Mutations at the interface of a nanobody with an Evtepia NUDIX hydrolase

Target NUDIX hydrolase: MEQVLVVNRAALEARLGPGPFLSQNLETIRQFILDHHTFLPREQAEYDNTVRQIIPYVILRRGRHYFLLRRLKKQTETRLHEKLSLGVGGHINPTEEADDDPIAAGLWRELSEEVTLSQITSLTCVGLINETTGGVSDYHTALVYLLETTGEVTVRETEKMSGSWASPQELSAVFDRLETWSQIVLEEVISPNAV

Starting nanobody (VHH): QVQLVESGGGLVQPGGSLRLSCVDSRSGVRIYFANWYRQAPGKERELVAALDLGDRTNYADSVKGRFTISRDNAKNTVYLQMRDLKPEDTAVYYCNLFGALVNATAPWGQGTQVTVSS

Predicted starting complex, target first:
Amino acid sequence: MEQVLVVNRAALEARLGPGPFLSQNLETIRQFILDHHTFLPREQAEYDNTVRQIIPYVILRRGRHYFLLRRLKKQTETRLHEKLSLGVGGHINPTEEADDDPIAAGLWRELSEEVTLSQITSLTCVGLINETTGGVSDYHTALVYLLETTGEVTVRETEKMSGSWASPQELSAVFDRLETWSQIVLEEVISPNAV
Amino acid sequence: QVQLVESGGGLVQPGGSLRLSCVDSRSGVRIYFANWYRQAPGKERELVAALDLGDRTNYADSVKGRFTISRDNAKNTVYLQMRDLKPEDTAVYYCNLFGALVNATAPWGQGTQVTVSS
């Protein structure tokens, strides 16, 4: 059974301000997560509204362009259900090494599983998404990272995913096709920095 | 505060071998991504080799089959084994380690000079 990193919902939310996107006190919140997390079976965490599952969500930038992902669906789903994504990420799982930062370990594992990267120049936590409007978003909190690269980015499993570089203008043109977290990132991270 | 040390360069004849090392001087930092770059006089810095968390590697076409990137997690050290060296490999070699740190810019060290001449 997959184990996922969670924190107590009330304790986390006591440290947050209003709104679904937060850009202040990020290091304090990150340290709280490192100090107070536990691991739960994923199926349990998906039904436990007293905890938040912590999800690294990594936005890839090269110059003024952002890497835009499309998950290619299996034959059982329509293309209209598959949203576009700006973020690489997933659940954080336990590590065997006690000296690892589980957030960093999870973030890098997800990146290495989904894409091939080179020439990384920086990685910065730029925000937190804690949306509570129902559905699956009521169980997950995103730690949003911006990864800068000057190299190529390629998807690893081309049968499951495709990717391309897009300008902020191109992203705005497909706004309604972006998943909710990507819509928030476009509005809160990308559009303010589109100089 | 110097965090990154490249070493192992030197003067070598064509066809020779060198092993470069790269270590973050702060002990205990886990390496998740590592890159080797080189910069020849008058040229831009170019990627030579890359290593990710799954130990998957990528190489520039000009060095494929001759260079091998590897790491030793117990020593937090990344290596570049260079074989069959050619004059066009003459450059300053830099590593770039991206460890457990977040909210960080990847640092550059001083580099290590490799000179291949007959």

The site comprised a target helix bearing Trp108 and the adjacent stretch from Leu117 to Cys125, which passed through a loop into a strand. The nanobody's CDR3 formed backbone hydrogen bonds along that strand, while its Phe33 and Phe98 lay against target Trp108 and Ile120. Residues are numbered sequentially along each chain, without an antibody scheme. All structures were computed, and every verdict on binding was a prediction drawn from a modelled interface rather than a measurement. Each round was compared with the reference, the best design up to that point.

Round 1 combined R30E, Y32F and F33H in CDR1 and underperformed in silico. Binder Arg30 had formed salt bridges with target Glu97 and Asp99, and both aromatic residues had rested on target Trp108. The variant could not be placed reliably, so charge repulsion and a polar histidine on a hydrophobic patch remained conjectures. The starting design was kept.

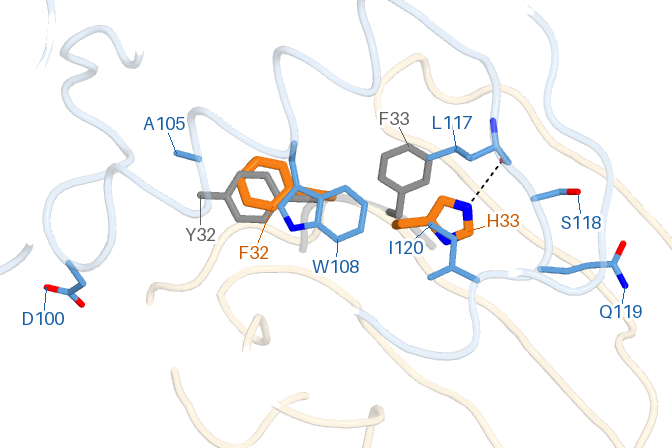
F33H and Y32F near target Ala105, Trp108, Leu117 and Ile120, with old side chains gray, new ones orange and target residues blue. Here and below, any dashes link polar atoms that lie close in one sampled model; some don't hold up in repeat predictions, and the text doesn't count them.

In round 2, L53I in CDR2 and N103G in CDR3 performed on a par with the reference and were not retained. Binder Leu53 had leaned on target Arg109, which isoleucine only grazed. Glycine gave up the hydrogen bonds from binder Asn103 to the backbone of target Leu123 and Cys125. The contacts did not explain why these losses cost so little.

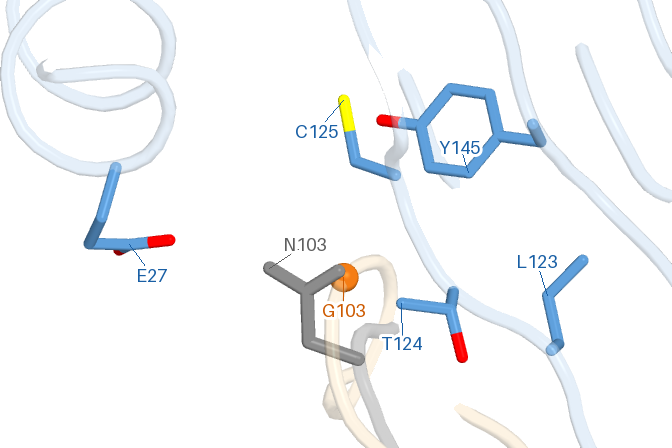
N103G beside target Leu123, Thr124, Cys125 and Tyr145.

The CDR2 pair L53H and R56E underperformed in round 3 and was discarded. Binder Arg56 had sat near the like-charged target Arg156, but it had also packed against that residue and hydrogen-bonded to the backbone of target Ser112. Losing that bond, or the leucine against target Arg109, may have outweighed any benefit of reversing the charge, although there was no dependable pose to check.

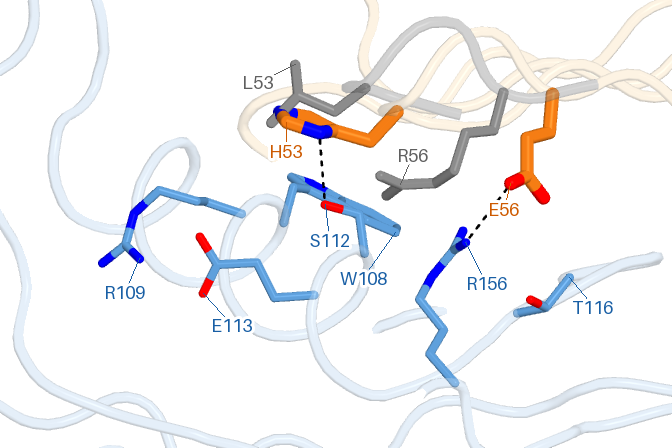
L53H and R56E with target Arg109, Ser112 and Arg156.

Round 4 introduced F33T in CDR1 and A100G in CDR3, which outperformed the reference by a wide margin in silico and replaced it. Binder Phe33 had spanned target Trp108, Leu117 and Ile120, of which threonine kept only Ile120; position 100 made slight contact before and after. The nanobody shifted, bringing its Asn35, Asp52 and Leu53 against target Gln119, Ser118 and Leu111, respectively, while its Tyr37 lost contacts with Gln119. Smaller side chains plausibly allowed a better seating, but neither mutation was tested alone.

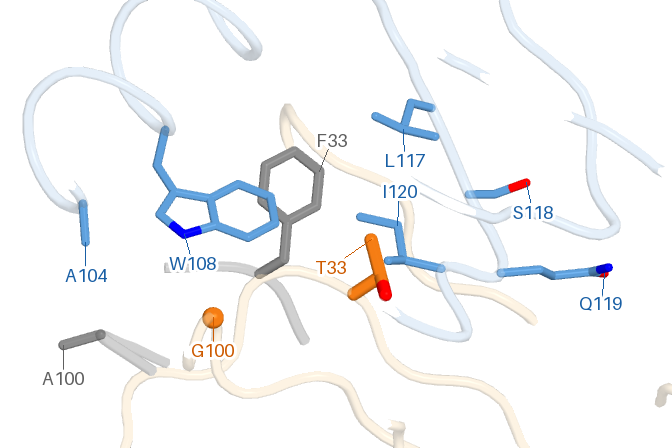
F33T and A100G with target Trp108, Leu117, Ser118 and Ile120.

With Y32R and L53I, round 5 outperformed the reference and became the new one. Binder Arg32 lay on target Trp108 as the tyrosine had. Binder Ile53 preserved the leucine's packing against target Trp108, Leu111, Ser112 and Leu117, along with its backbone hydrogen bond to Leu117. A cation can interact favorably with a tryptophan ring, but the unchanged contacts left the gain unexplained.

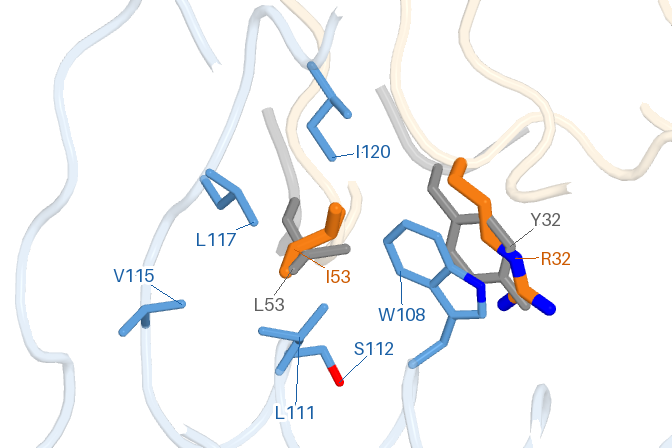
L53I and Y32R beside target Trp108, Leu111, Ser112 and Leu117.

Round 6, N103G with T105I in CDR3, made little difference and was not adopted. Glycine kept the backbone bond to target Leu123 but lost the bond to Cys125. Position 105 traded packing on target Ser122 for packing and a backbone bond at Thr121, while binder Ala104 lost its bond to Leu123. Gains and losses along the strand appeared to cancel.

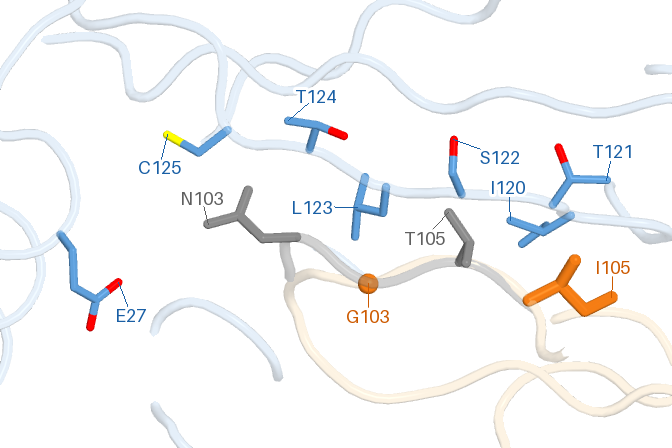
N103G and T105I along target Thr121 to Cys125.

The CDR3 mutations N96A and A106G underperformed heavily in round 7 and were dropped. Binder Ala106 had packed and hydrogen-bonded at target Thr121, and binder Asn96 had brushed Ile120; neither replacement held a steady contact. Contacts with target Gln119 and the backbone bond to Leu117 also disappeared. The two original residues may have helped hold CDR3 in shape.

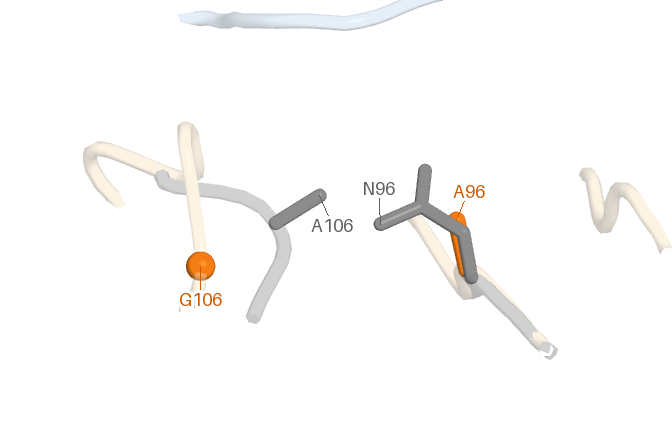
A106G and N96A, with the old binder laid onto the new pose and no target residues drawn.

In round 8, L101F and T105I roughly matched the reference, which stayed in place. Binder Leu101 had scarcely reached target Leu123, whereas phenylalanine nestled among target Arg30, Ile103, Ala104, Leu107, Leu123 and Tyr145. Position 105 loosened its contact with target Ser122. Filling this largely hydrophobic patch thus brought no net predicted benefit in this pairing.

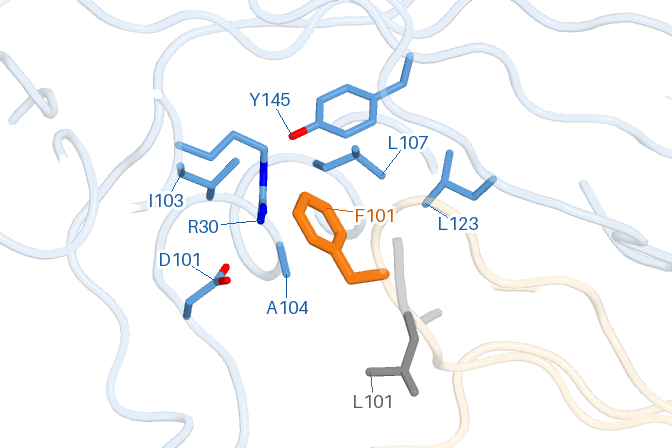
L101F among target Arg30, Ile103, Leu107, Leu123 and Tyr145.

Round 9 carried G100T, A104V and T105S and finished about level, leaving the reference unchanged. Valine lost the backbone bond to target Leu123, while serine gained one to Thr121, again suggesting compensation along the strand. Threonine at binder position 100 only skimmed target Trp108 and seemed to be tolerated.

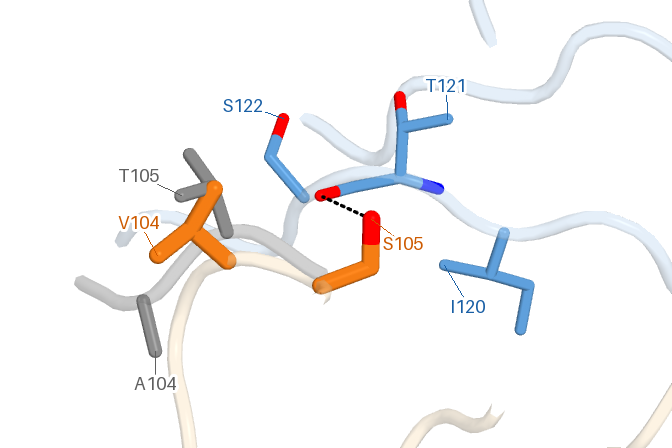
T105S and A104V beside target Ile120, Thr121 and Ser122.

N35S, D52W and N103V, tried in round 10, underperformed severely in silico and were rejected. Binder Asn35 and Asp52 had rested on Gln119 and Ser118 of the target loop, and binder Asn103 had bonded to the strand. No reliable pose emerged. Tryptophan may have been too bulky beside the polar loop, but its effect could not be separated from the others.

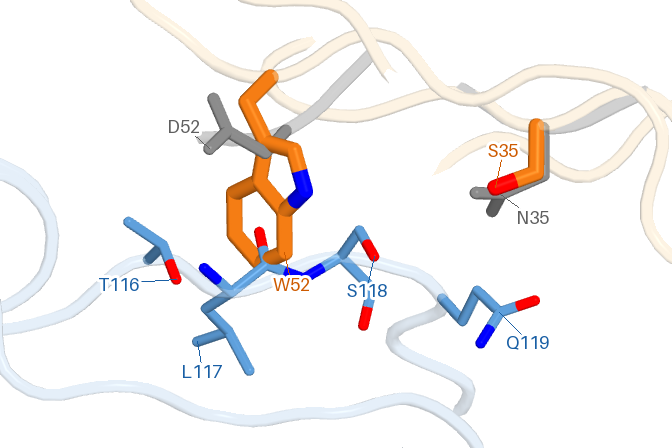
D52W and N35S laid onto the earlier design's pose, near target Leu117, Ser118 and Gln119.

Round 11 combined the reversion T33F with L101G and A104S; it greatly underperformed and was set aside. Phenylalanine regained target Trp108 and Leu117, but binder Ile53 lost its packing and backbone bond at Leu117, and binder Asn35 left Gln119. Contacts at binder positions 101 and 104 were unchanged. Together with round 4, this suggested that a large ring at position 33 kept its neighbors from settling onto the target.

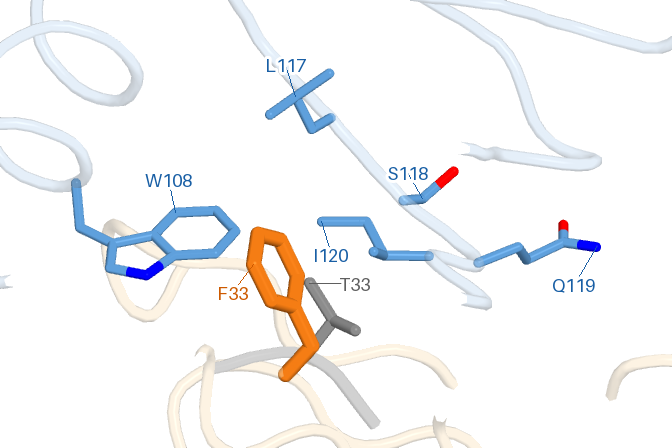
T33F with target Trp108, Leu117, Gln119 and Ile120.

In round 12, N35D, F98T and L101P underperformed, and the reference stood. Aspartate added a hydrogen bond to the backbone of target Gln119, and proline, like the leucine before it, made little contact. Threonine, however, kept only target Trp108 and Ile120, whereas binder Phe98 had also covered Thr121, Ser122 and Leu123. Losing that bridge from helix to strand was a plausible cause.

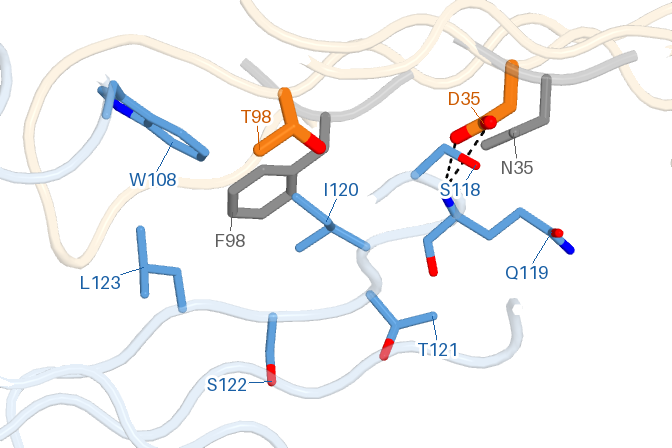
F98T and N35D with target Trp108 and Gln119 to Leu123.

The round 13 variant, N35L with F98L and T105Y, underperformed by a large margin and was not kept. The pose shifted, with binder position 35 moving from target Gln119 to Thr121. Binder Leu98 failed to reach target Thr121 and Leu123, Tyr105 found no stable partner, and the backbone bond to target Leu117 was lost. Hydrophobicity alone may have been insufficient at position 98.

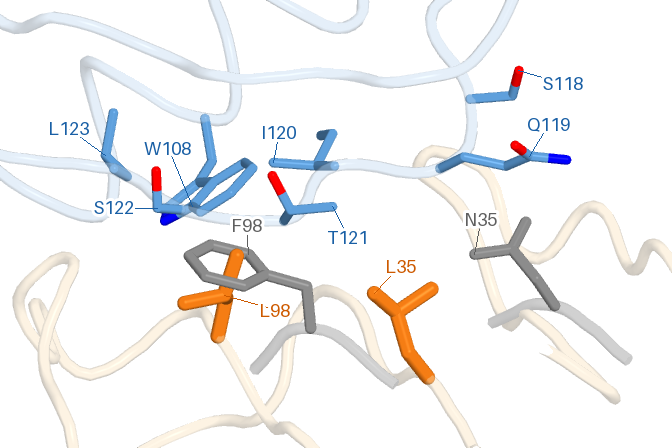
F98L and N35L near target Trp108, Gln119, Ile120 and Thr121.

Round 14 brought R56N, L101F and A104S, which outperformed the reference in silico and were carried forward. Asparagine only brushed target Thr116, removing the positive charge beside target Arg156. Binder Phe101 made only glancing contact with target Leu123 this time, and Ser104 preserved the backbone bond to it. Binder Thr33 gained a hydrogen bond to the backbone of target Ile120, and binder Gly100 one to Trp108, although some packing was lost elsewhere. Relief of repulsion may have contributed, but R56N was not isolated, and round 3 had shown that removing the arginine did not guarantee a gain.

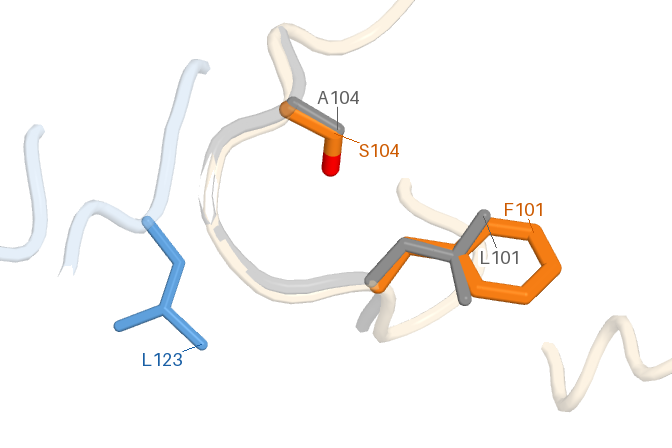
A104S and L101F beside target Leu123.

R32W and D52F strongly underperformed in round 15 and were discarded. Tryptophan stayed on target Trp108, but phenylalanine lay against target Leu117 instead of Ser118, and binder Thr33 lost both its Ser118 contact and its bond to Ile120. As in round 10, an aromatic residue at position 52 may have crowded the target loop.

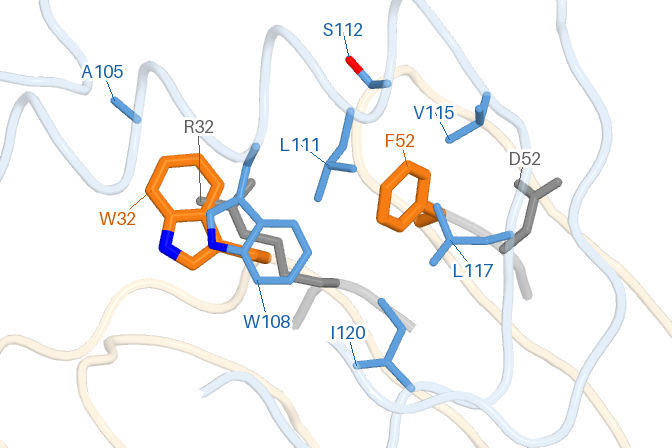
D52F and R32W with target Trp108, Leu117 and Ile120.

In round 16, F98I and T105D fell far short of the reference, which was retained. Isoleucine held target Trp108 and Ile120 but lost Thr121 to Leu123, and aspartate made no lasting contact. The nanobody shifted, and its Thr33 no longer bonded to target Ile120. The result again pointed to the reach of the phenyl ring.

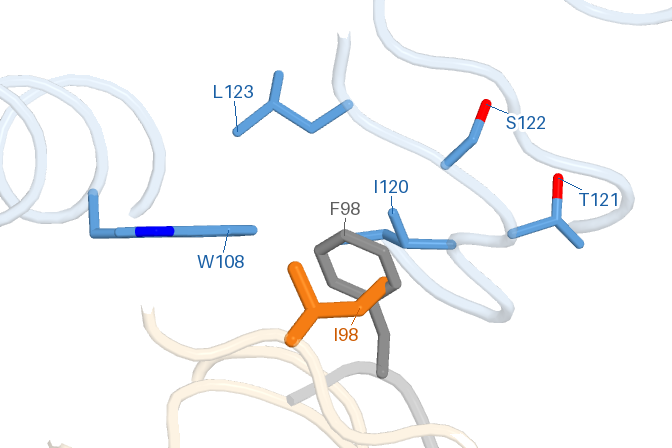
F98I with target Trp108 and Ile120 to Leu123.

Round 17 paired N35L with G100R, underperformed sharply and was not adopted. Binder Asn35 had contacted target Gln119, and the backbone of binder Gly100 had bonded to Trp108. With no trustworthy pose, it could only be inferred that leucine suited the polar loop poorly or that arginine was too large beside the helix.

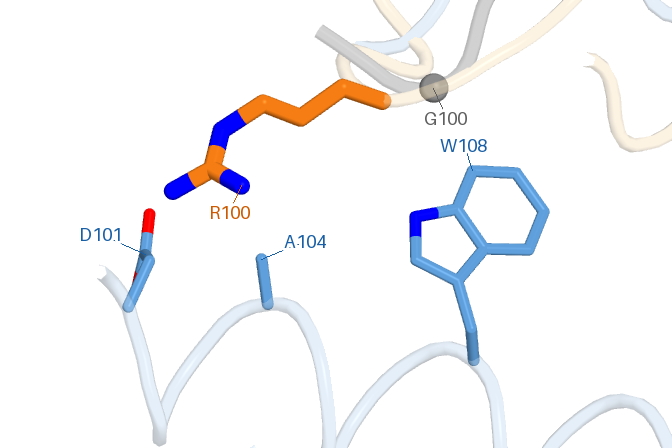
G100R laid onto the earlier design's pose, near target Asp101, Ala104 and Trp108.

The best design overall was that of round 14, carrying Y32R, F33T, L53I, R56N, A100G, L101F and A104S. It far outperformed the starting nanobody in silico, and its interface was predicted with confidence.

Final nanobody: QVQLVESGGGLVQPGGSLRLSCVDSRSGVRIRTANWYRQAPGKERELVAALDIGDNTNYADSVKGRFTISRDNAKNTVYLQMRDLKPEDTAVYYCNLFGGFVNSTAPWGQGTQVTVSS

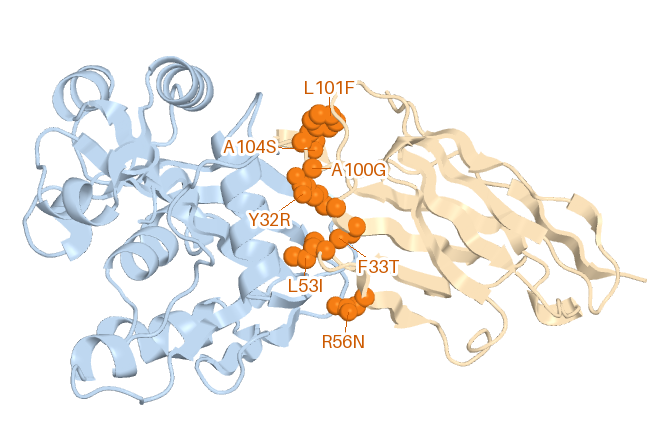
The final complex, with the target pale blue, the binder pale orange and side chains that differ from the start as orange spheres.

The predictions favored a binder that paired its backbone with the target strand and sat closely on the preceding loop. Binder Asn103, Ser104 and Ala106 supplied hydrogen bonds to target Thr121, Leu123 and Cys125, with some side-chain freedom at positions 103 to 105. Phenylalanine was favored at 98 to span target Trp108 and the strand, and a branched aliphatic residue at 53 to meet Leu111 and Leu117. Compact polar residues at 33, 35 and 52, supported by framework Tyr37 and Leu47, suited target Ser118 to Ile120. Arginine at 32 and a small residue at 100 were favored beside target Trp108, as was neutral asparagine at 56. Although mutations always came in groups, the predictions argued against rings at 33 or 52, leucine at 35, smaller residues at 98, arginine at 100, and trimming Asn96 and Ala106 together.